# Changing a nanobody against a Tepidicaulis Hpt domain

The binder, a nanobody, covers a largely helical surface of an Hpt domain-containing protein from Tepidicaulis, where nonpolar side chains lie among charged ones beside a glycine-containing loop.

Target sequence: MSEDNADEILARAHAAVAALKEGYRAQLVQDIETLRACLHALEGEQTDAEAPLQELFVTSHNVKGQAGTFGYDLITSISELLCEFLRAKPALSDDVVLIVRAHVDALSLLVDHDVEGNGGELGTEVVEKLKRLQEAA

Starting nanobody: QVQLQESGGGLVQAGGSLRLSCAASGSSFSIFDMGWYRQAPGKLRELVAAILSSGKIDYADSVKGRFTISRDNAKNTVYLQMNSLKAEDTAVYYCNAILLEGLRLSFYWGQGTQVTVSS

A model of the two together, with the target as the first chain:
Amino acid sequence: MSEDNADEILARAHAAVAALKEGYRAQLVQDIETLRACLHALEGEQTDAEAPLQELFVTSHNVKGQAGTFGYDLITSISELLCEFLRAKPALSDDVVLIVRAHVDALSLLVDHDVEGNGGELGTEVVEKLKRLQEAA
Amino acid sequence: QVQLQESGGGLVQAGGSLRLSCAASGSSFSIFDMGWYRQAPGKLRELVAAILSSGKIDYADSVKGRFTISRDNAKNTVYLQMNSLKAEDTAVYYCNAILLEGLRLSFYWGQGTQVTVSS
């Protein structure tokens, strides 16, 4: 295979990876908007919190799966924490709403600012703070 | 309400130095976890340095030995001393703060300051 042909193949592979990553980011942005809408519903006056809590659970599970596929370790960790918290079906309270808000805000931070990777020590500290919040519930 | 204001960016020759400042408004600065991120055009925003309220410090591998983060709690300010600057350090630099009070986790970003390193 000539060097020119290999360069063309590499360029196509980079373009394909870029397209997949762009599609993942678009889906992730949509999922964050879904999480925000559900959080807003919980923060308002509610007669039925079951639907937004269920949608938060399903959406956080989807975020976890996709983020893991693309190696976004911090997004994976935070969405797993949120998913596990909601799997326990906590009774709605002001504390539960604040805990959900913390996770949604952390995910929004990473997505809105195009942050990849595990976030270093700041990322570790966010995960530890979120674990502490869940334990206080 | 916390507001972050970066300053100290500018144009500098390769090998030169700059000092960035991030002044925070509001109370409780001593319990903020602070960081500097940077973003070059068309790139993702990456952590450069962090200084946690505990005093723990972290650096991206690409800046270790060249950059130093510090904080002055009396002035509500975080600094990034950038030495031995390279062209690849060219980016907008953003200050970030993370605060946990009770069950409230808050995130703050500054507006960014441009650093341009010419060869």

All structures and shifts in binding are computed, and none is checked by experiment. Numbering runs sequentially along each chain, without an antibody scheme. Changed residues always belong to the binder. Each candidate is made from and compared with the current lead, initially the starting nanobody.

## 1. What follows from Asp33 to Arg and Leu105 to Phe?

Asp33 in CDR1 forms a salt bridge with target Lys129, while Leu105 in CDR3 lies against target Ala102, Lys129 and Leu130. The pair is predicted to be severely damaging, and no reliable binding arrangement emerges. Arginine may repel the lysine, and phenylalanine may crowd the helices.

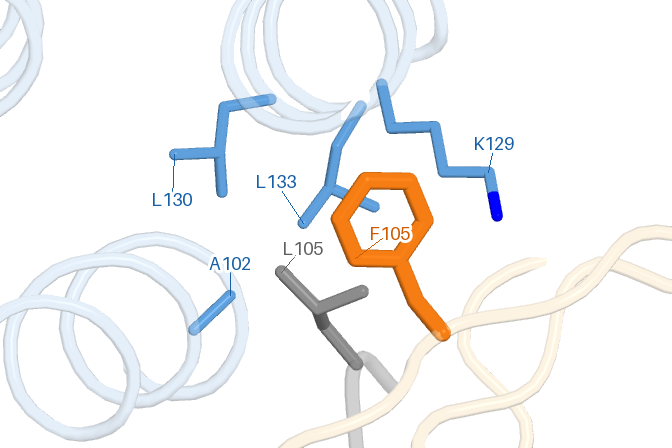
Leu105 to Phe near Ala102, Lys129 and Leu130, with the old side chain gray, the new orange and target residues blue. Only one of the repeated predictions is pictured each time, with dashes for its possible hydrogen bonds; a bond that most other predictions lack is treated as absent in the text.

## 2. How do Leu100 to Thr and Leu103 to Val fare?

In CDR3, Leu100 touches target Lys129 and Leu133, and Leu103 meets target Asp95, Leu98 and Leu133. The predicted effect is strongly negative. Thr100 hydrogen-bonds to Lys129 but loses Leu133, Val103 misses Asp95, and binder Leu105 leaves target Ala102. The new bond apparently cannot offset the reduced packing.

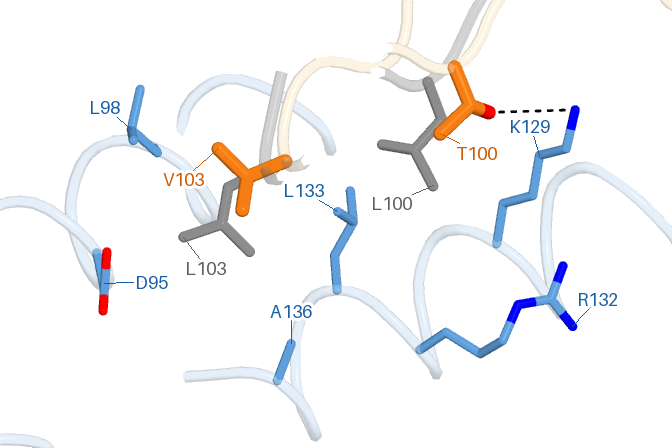
Leu100 to Thr and Leu103 to Val near Asp95, Leu98, Lys129 and Leu133.

## 3. What about Met34 to Asp and Leu105 to Tyr?

Met34 in CDR1 only grazes target Leu122, while Leu105 sits against the target's helices. These changes are predicted to diminish binding sharply, and the nanobody's placement becomes uncertain. Position 34 usually points into a nanobody's core, where a charge would be costly, and tyrosine may be too bulky at 105.

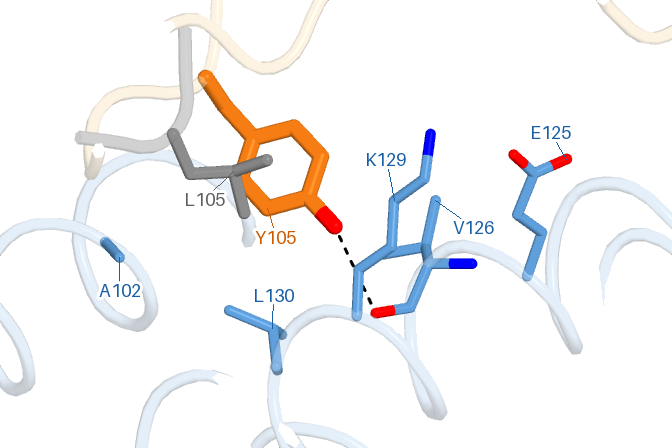
Leu105 to Tyr near Ala102, Lys129 and Leu130.

## 4. What happens with Leu105 to Tyr and Phe107 to Ile?

Close to Leu105 in CDR3, Phe107 covers target Ala106, Leu109 and Val126. This candidate is predicted to be very harmful and yields no dependable complex. Every ring tried at 105 has come with this result, suggesting limited room, though isoleucine may also underfill the patch beneath 107.

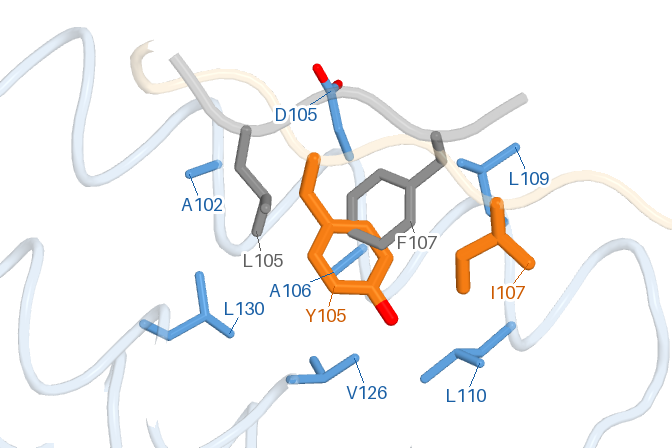
Leu105 to Tyr and Phe107 to Ile near Ala102, Ala106, Leu109 and Val126.

## 5. Where do Asp33 to Asn and Leu52 to Trp lead?

Asp33 pairs with target Lys129, and Leu52 in CDR2 rests on target Leu122 and Glu125. The predicted effect is heavily negative, with no trustworthy contacts to inspect. Neutral asparagine cannot form the salt bridge and tryptophan needs much more space, so either could be responsible.

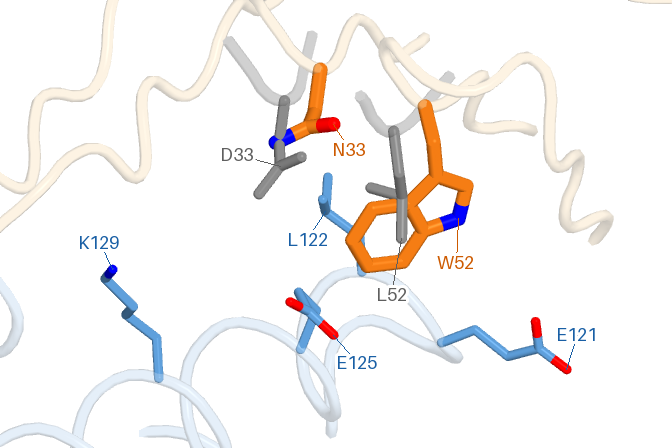
Asp33 to Asn and Leu52 to Trp near Leu122, Glu125 and Lys129.

## 6. What do Asp33 to Glu and Asn96 to Arg do?

Asp33 lies near target Glu125 as well as Lys129, and Asn96 in CDR3 brushes target Leu109 and Leu122. Together the changes are predicted to be highly damaging, leaving the binding geometry unresolved. Glutamate keeps the charge but may reach awkwardly, while arginine brings bulk and charge toward nonpolar leucines.

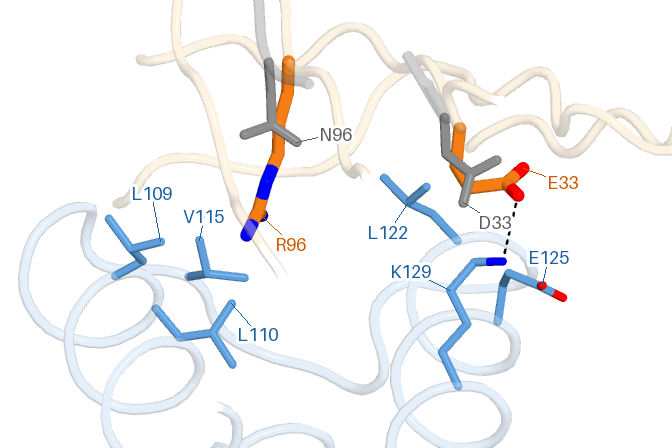
Asp33 to Glu and Asn96 to Arg near Leu109, Leu122, Glu125 and Lys129.

## 7. How about Leu100 to Tyr and Leu103 to Ile?

Both leucines touch target Leu133, and Leu103 also reaches target Asp95. The combination is predicted to diminish binding. Tyr100 lies against target Glu125 and Lys129, and Ile103 misses Asp95. Binder Asp33 loses its salt bridge, perhaps because the ring intrudes, and binder Tyr37 and Leu52 also shed contacts.

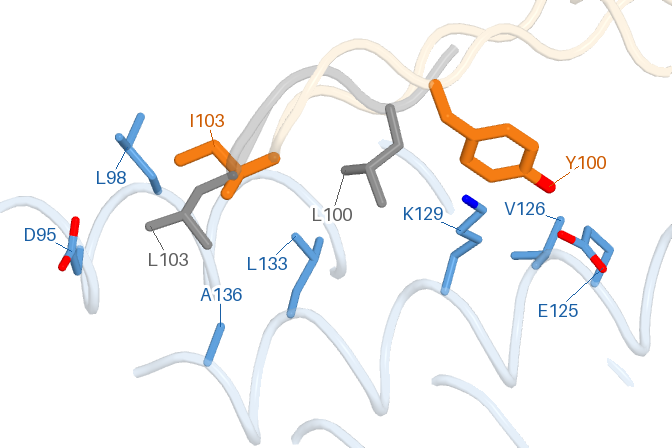
Leu100 to Tyr and Leu103 to Ile near Asp95, Glu125, Lys129 and Leu133.

## 8. What comes of Leu100 to Pro and Leu103 to Gly?

These leucines together span the target from Asp95 and Leu98 to Lys129 and Leu133. Replacing them this way is predicted to be harmful. Pro100 merely skims Lys129, and Gly103 scarcely reaches Leu98 and Leu133. Neighboring contacts rearrange, probably without making up for the missing side chain at 103.

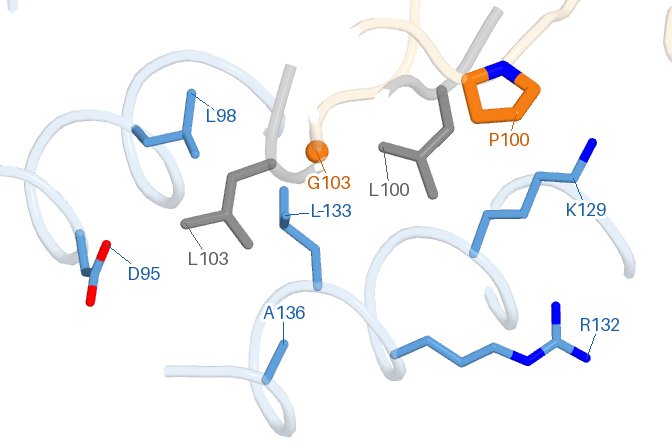
Leu100 to Pro and Leu103 to Gly near Leu98, Lys129 and Leu133.

## 9. What follows from Leu52 to Phe and Phe107 to Trp?

Leu52 meets target Leu122 and Glu125, while Phe107 covers target Ala106, Leu109 and Val126. The pair is predicted to be advantageous and becomes the current lead. Both keep their partners, with Phe52 adding target Glu121 and Trp107 adding target Leu110. Binder Tyr37 gains a hydrogen bond to the backbone of target Gly119, while binder Asp58 loses one to Glu121. Broader coverage probably helps, though neither change can claim the credit alone.

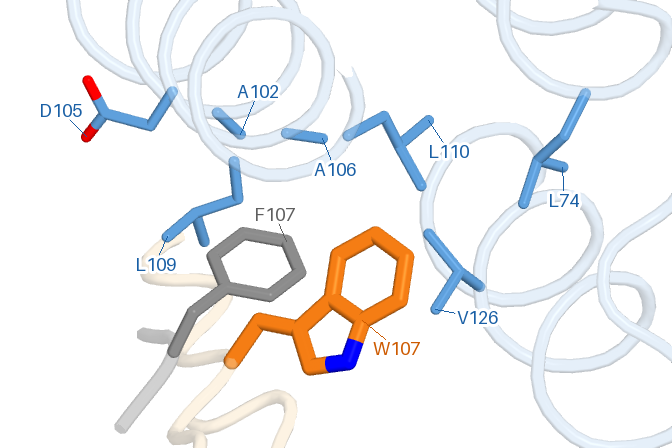
Phe107 to Trp near Ala106, Leu109, Leu110 and Val126.

## 10. How do Leu103 to Arg and Trp107 to Phe fare?

Leu103 touches target Asp95, Leu98 and Leu133, and Trp107 covers the patch around target Leu110. The predicted effect is strongly negative, with no credible docking. Since phenylalanine at 107 served in the starting complex, a charged arginine between the target's leucines is the likelier cause.

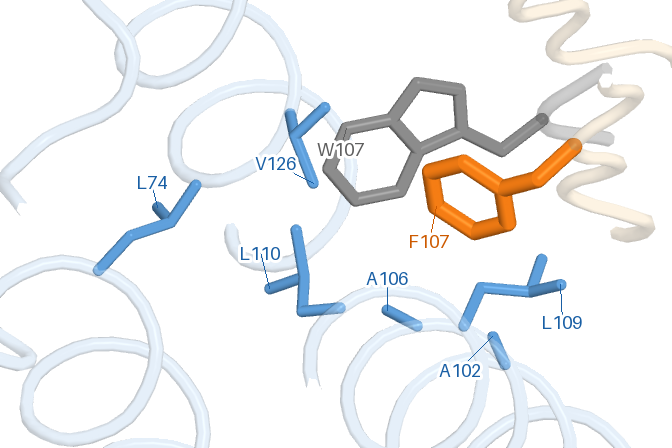
Trp107 to Phe near Ala106, Leu109, Leu110 and Val126.

## 11. What about Phe29 to Ile and Asp58 to Asn?

Phe29 in CDR1 has no consistent target partner, while Asp58 in CDR2 sits against the similarly charged target Glu121. This candidate is predicted to boost binding and takes over as the current lead. Asn58 keeps the contact, plausibly without the repulsion. Ile29 also lacks a steady partner, so contacts cannot explain any contribution it makes.

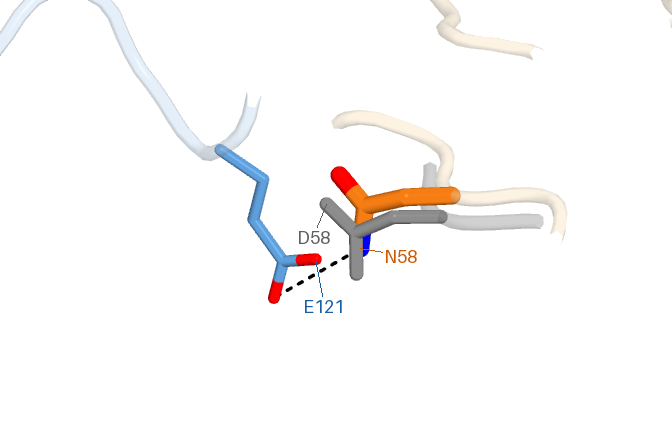
Asp58 to Asn beside Glu121.

## 12. What happens with Asn96 to Thr and Leu100 to Ala?

In the current lead, Asn96 contacts target Leu122, and Leu100 meets target Lys129 and Leu133. The changes are predicted to be helpful, and both carry forward. Thr96 only grazes Leu122 and Ala100 keeps just Lys129, but binder Leu103 now reaches target Ile99. The loop may settle better. Earlier candidates that changed Leu100 also replaced Leu103, which may account for their losses.

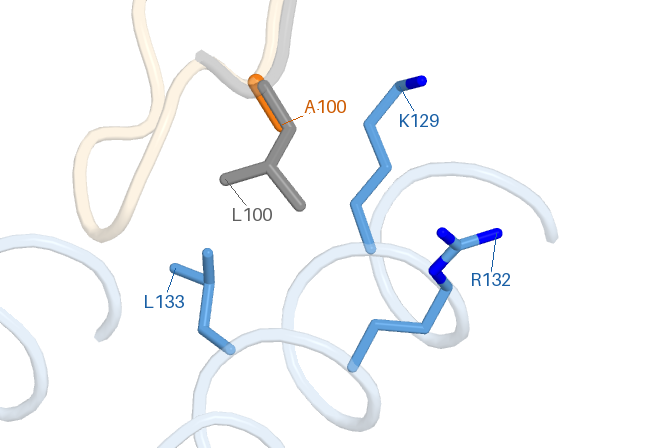
Leu100 to Ala near Lys129 and Leu133.

## 13. Where do Phe52 to Ile and Thr96 to Arg lead?

Phe52 spans target Glu121, Leu122 and Glu125, and Thr96 lies at the edge of Leu122. The pair is predicted to be severely damaging, and no convincing complex forms. Both candidates with Arg96 end this way, suggesting it fits poorly, although losing the ring at 52 may contribute.

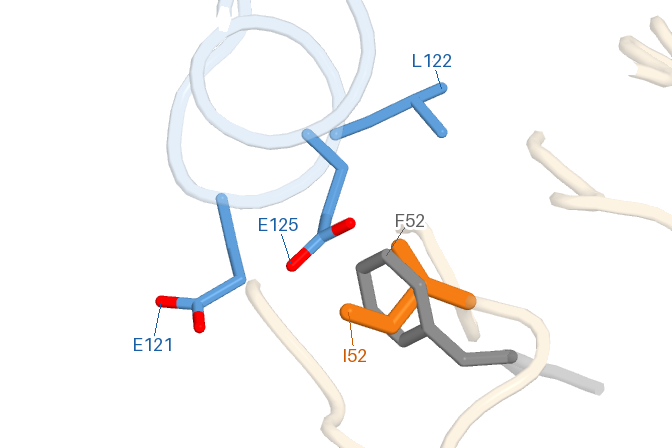
Phe52 to Ile near Glu121, Leu122 and Glu125.

## 14. What do Gly35 to Phe and Phe52 to Arg do?

Gly35 in CDR1 makes faint contact with target Leu122, which Phe52 also covers. These changes are predicted to diminish binding greatly. Phe35 meets Leu122, and Arg52 keeps only a salt bridge to target Glu125. Framework residues Leu44 and Arg45 lose target Asp114, suggesting that the added bulk shifts the nanobody.

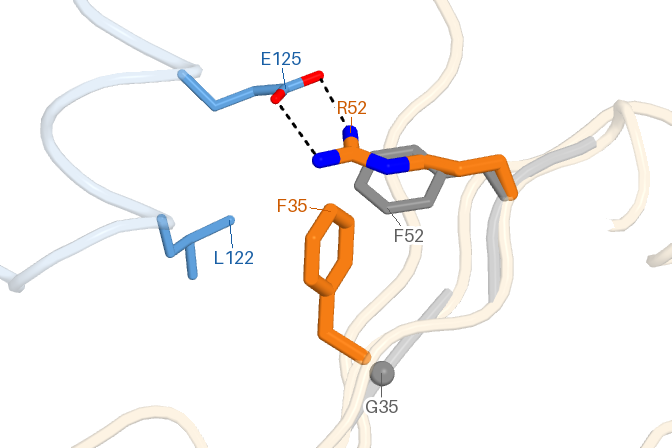
Gly35 to Phe and Phe52 to Arg near Leu122 and Glu125, with the old binder overlaid on the new pose.

## 15. How about Phe52 to His and Arg104 to Met?

Phe52 covers target Glu121, Leu122 and Glu125, while Arg104 in CDR3 leans on target Leu98. The predicted effect is negative. His52 retains only Glu125, and Met104 gives up Leu98 for a glancing contact with target Leu133. A smaller, more polar ring probably covers Leu122 less well.

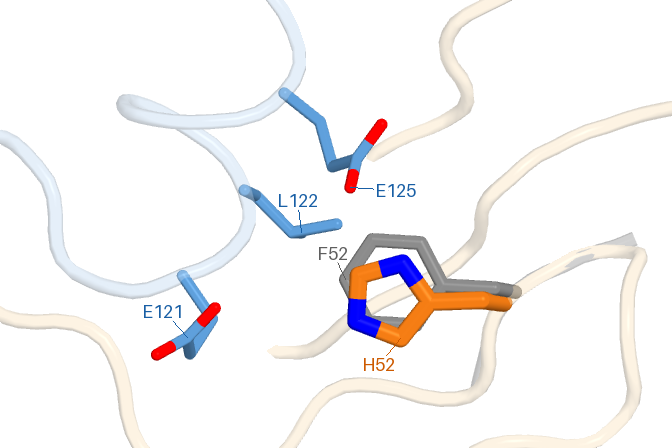
Phe52 to His near Glu121, Leu122 and Glu125.

## 16. What comes of Phe52 to Trp and Leu105 to Val?

Phe52 rests on target Glu121, Leu122 and Glu125, and Leu105 on target Lys129 and Leu130. This candidate is predicted to be harmful. Trp52 hydrogen-bonds to Glu125 and Val105 adds target Leu133, but binder Leu103 loses target Ile99 and binder Trp107 loses target Ala106. CDR3 may sit less snugly despite the local gains.

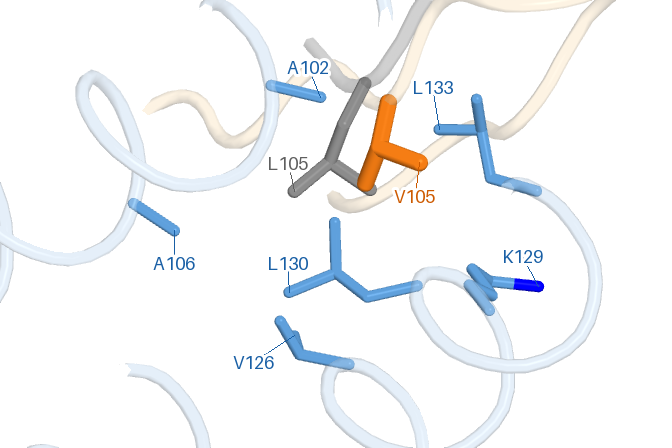
Leu105 to Val near Lys129, Leu130 and Leu133.

## What does this target want from a binder?

Candidate 12 is the best overall, with a confidently modelled interface and much better predicted binding than the start. It carries Phe29 to Ile, Leu52 to Phe, Asp58 to Asn, Asn96 to Thr, Leu100 to Ala and Phe107 to Trp.

Final nanobody: QVQLQESGGGLVQAGGSLRLSCAASGSSISIFDMGWYRQAPGKLRELVAAIFSSGKINYADSVKGRFTISRDNAKNTVYLQMNSLKAEDTAVYYCTAILAEGLRLSWYWGQGTQVTVSS

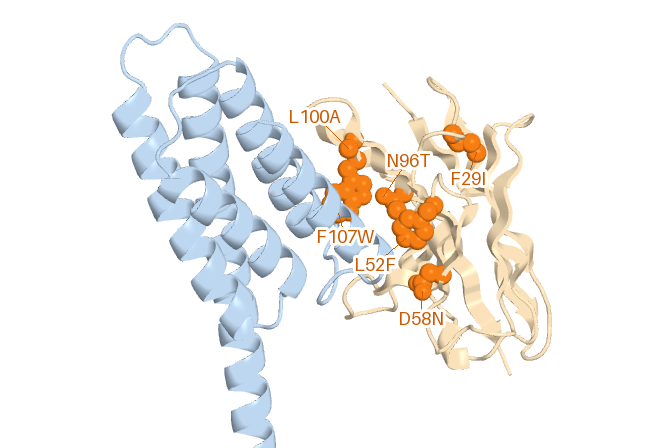
The whole final complex, with the target pale blue, the binder pale orange and side chains differing from the start as orange spheres.

Because changes came in pairs, preferences at single positions remain inferences. The predictions favor nonpolar side chains of well-matched size: Trp107 over target Ala106, Leu109, Leu110 and Val126, Phe52 over target Leu122, and leucines at 103 and 105 against the helices. They also favor Asp33 opposite target Lys129, neutral Asn58 beside target Glu121, and small residues at 35, 96 and 100. Binder Tyr37, Leu44 and Arg45, never varied, hold the target's loop around Asp114 and Gly119.

The predictions argue against rings at 35 or 105, arginine at 33, 52, 96 or 103, and trading nonpolar coverage for an isolated hydrogen bond or salt bridge.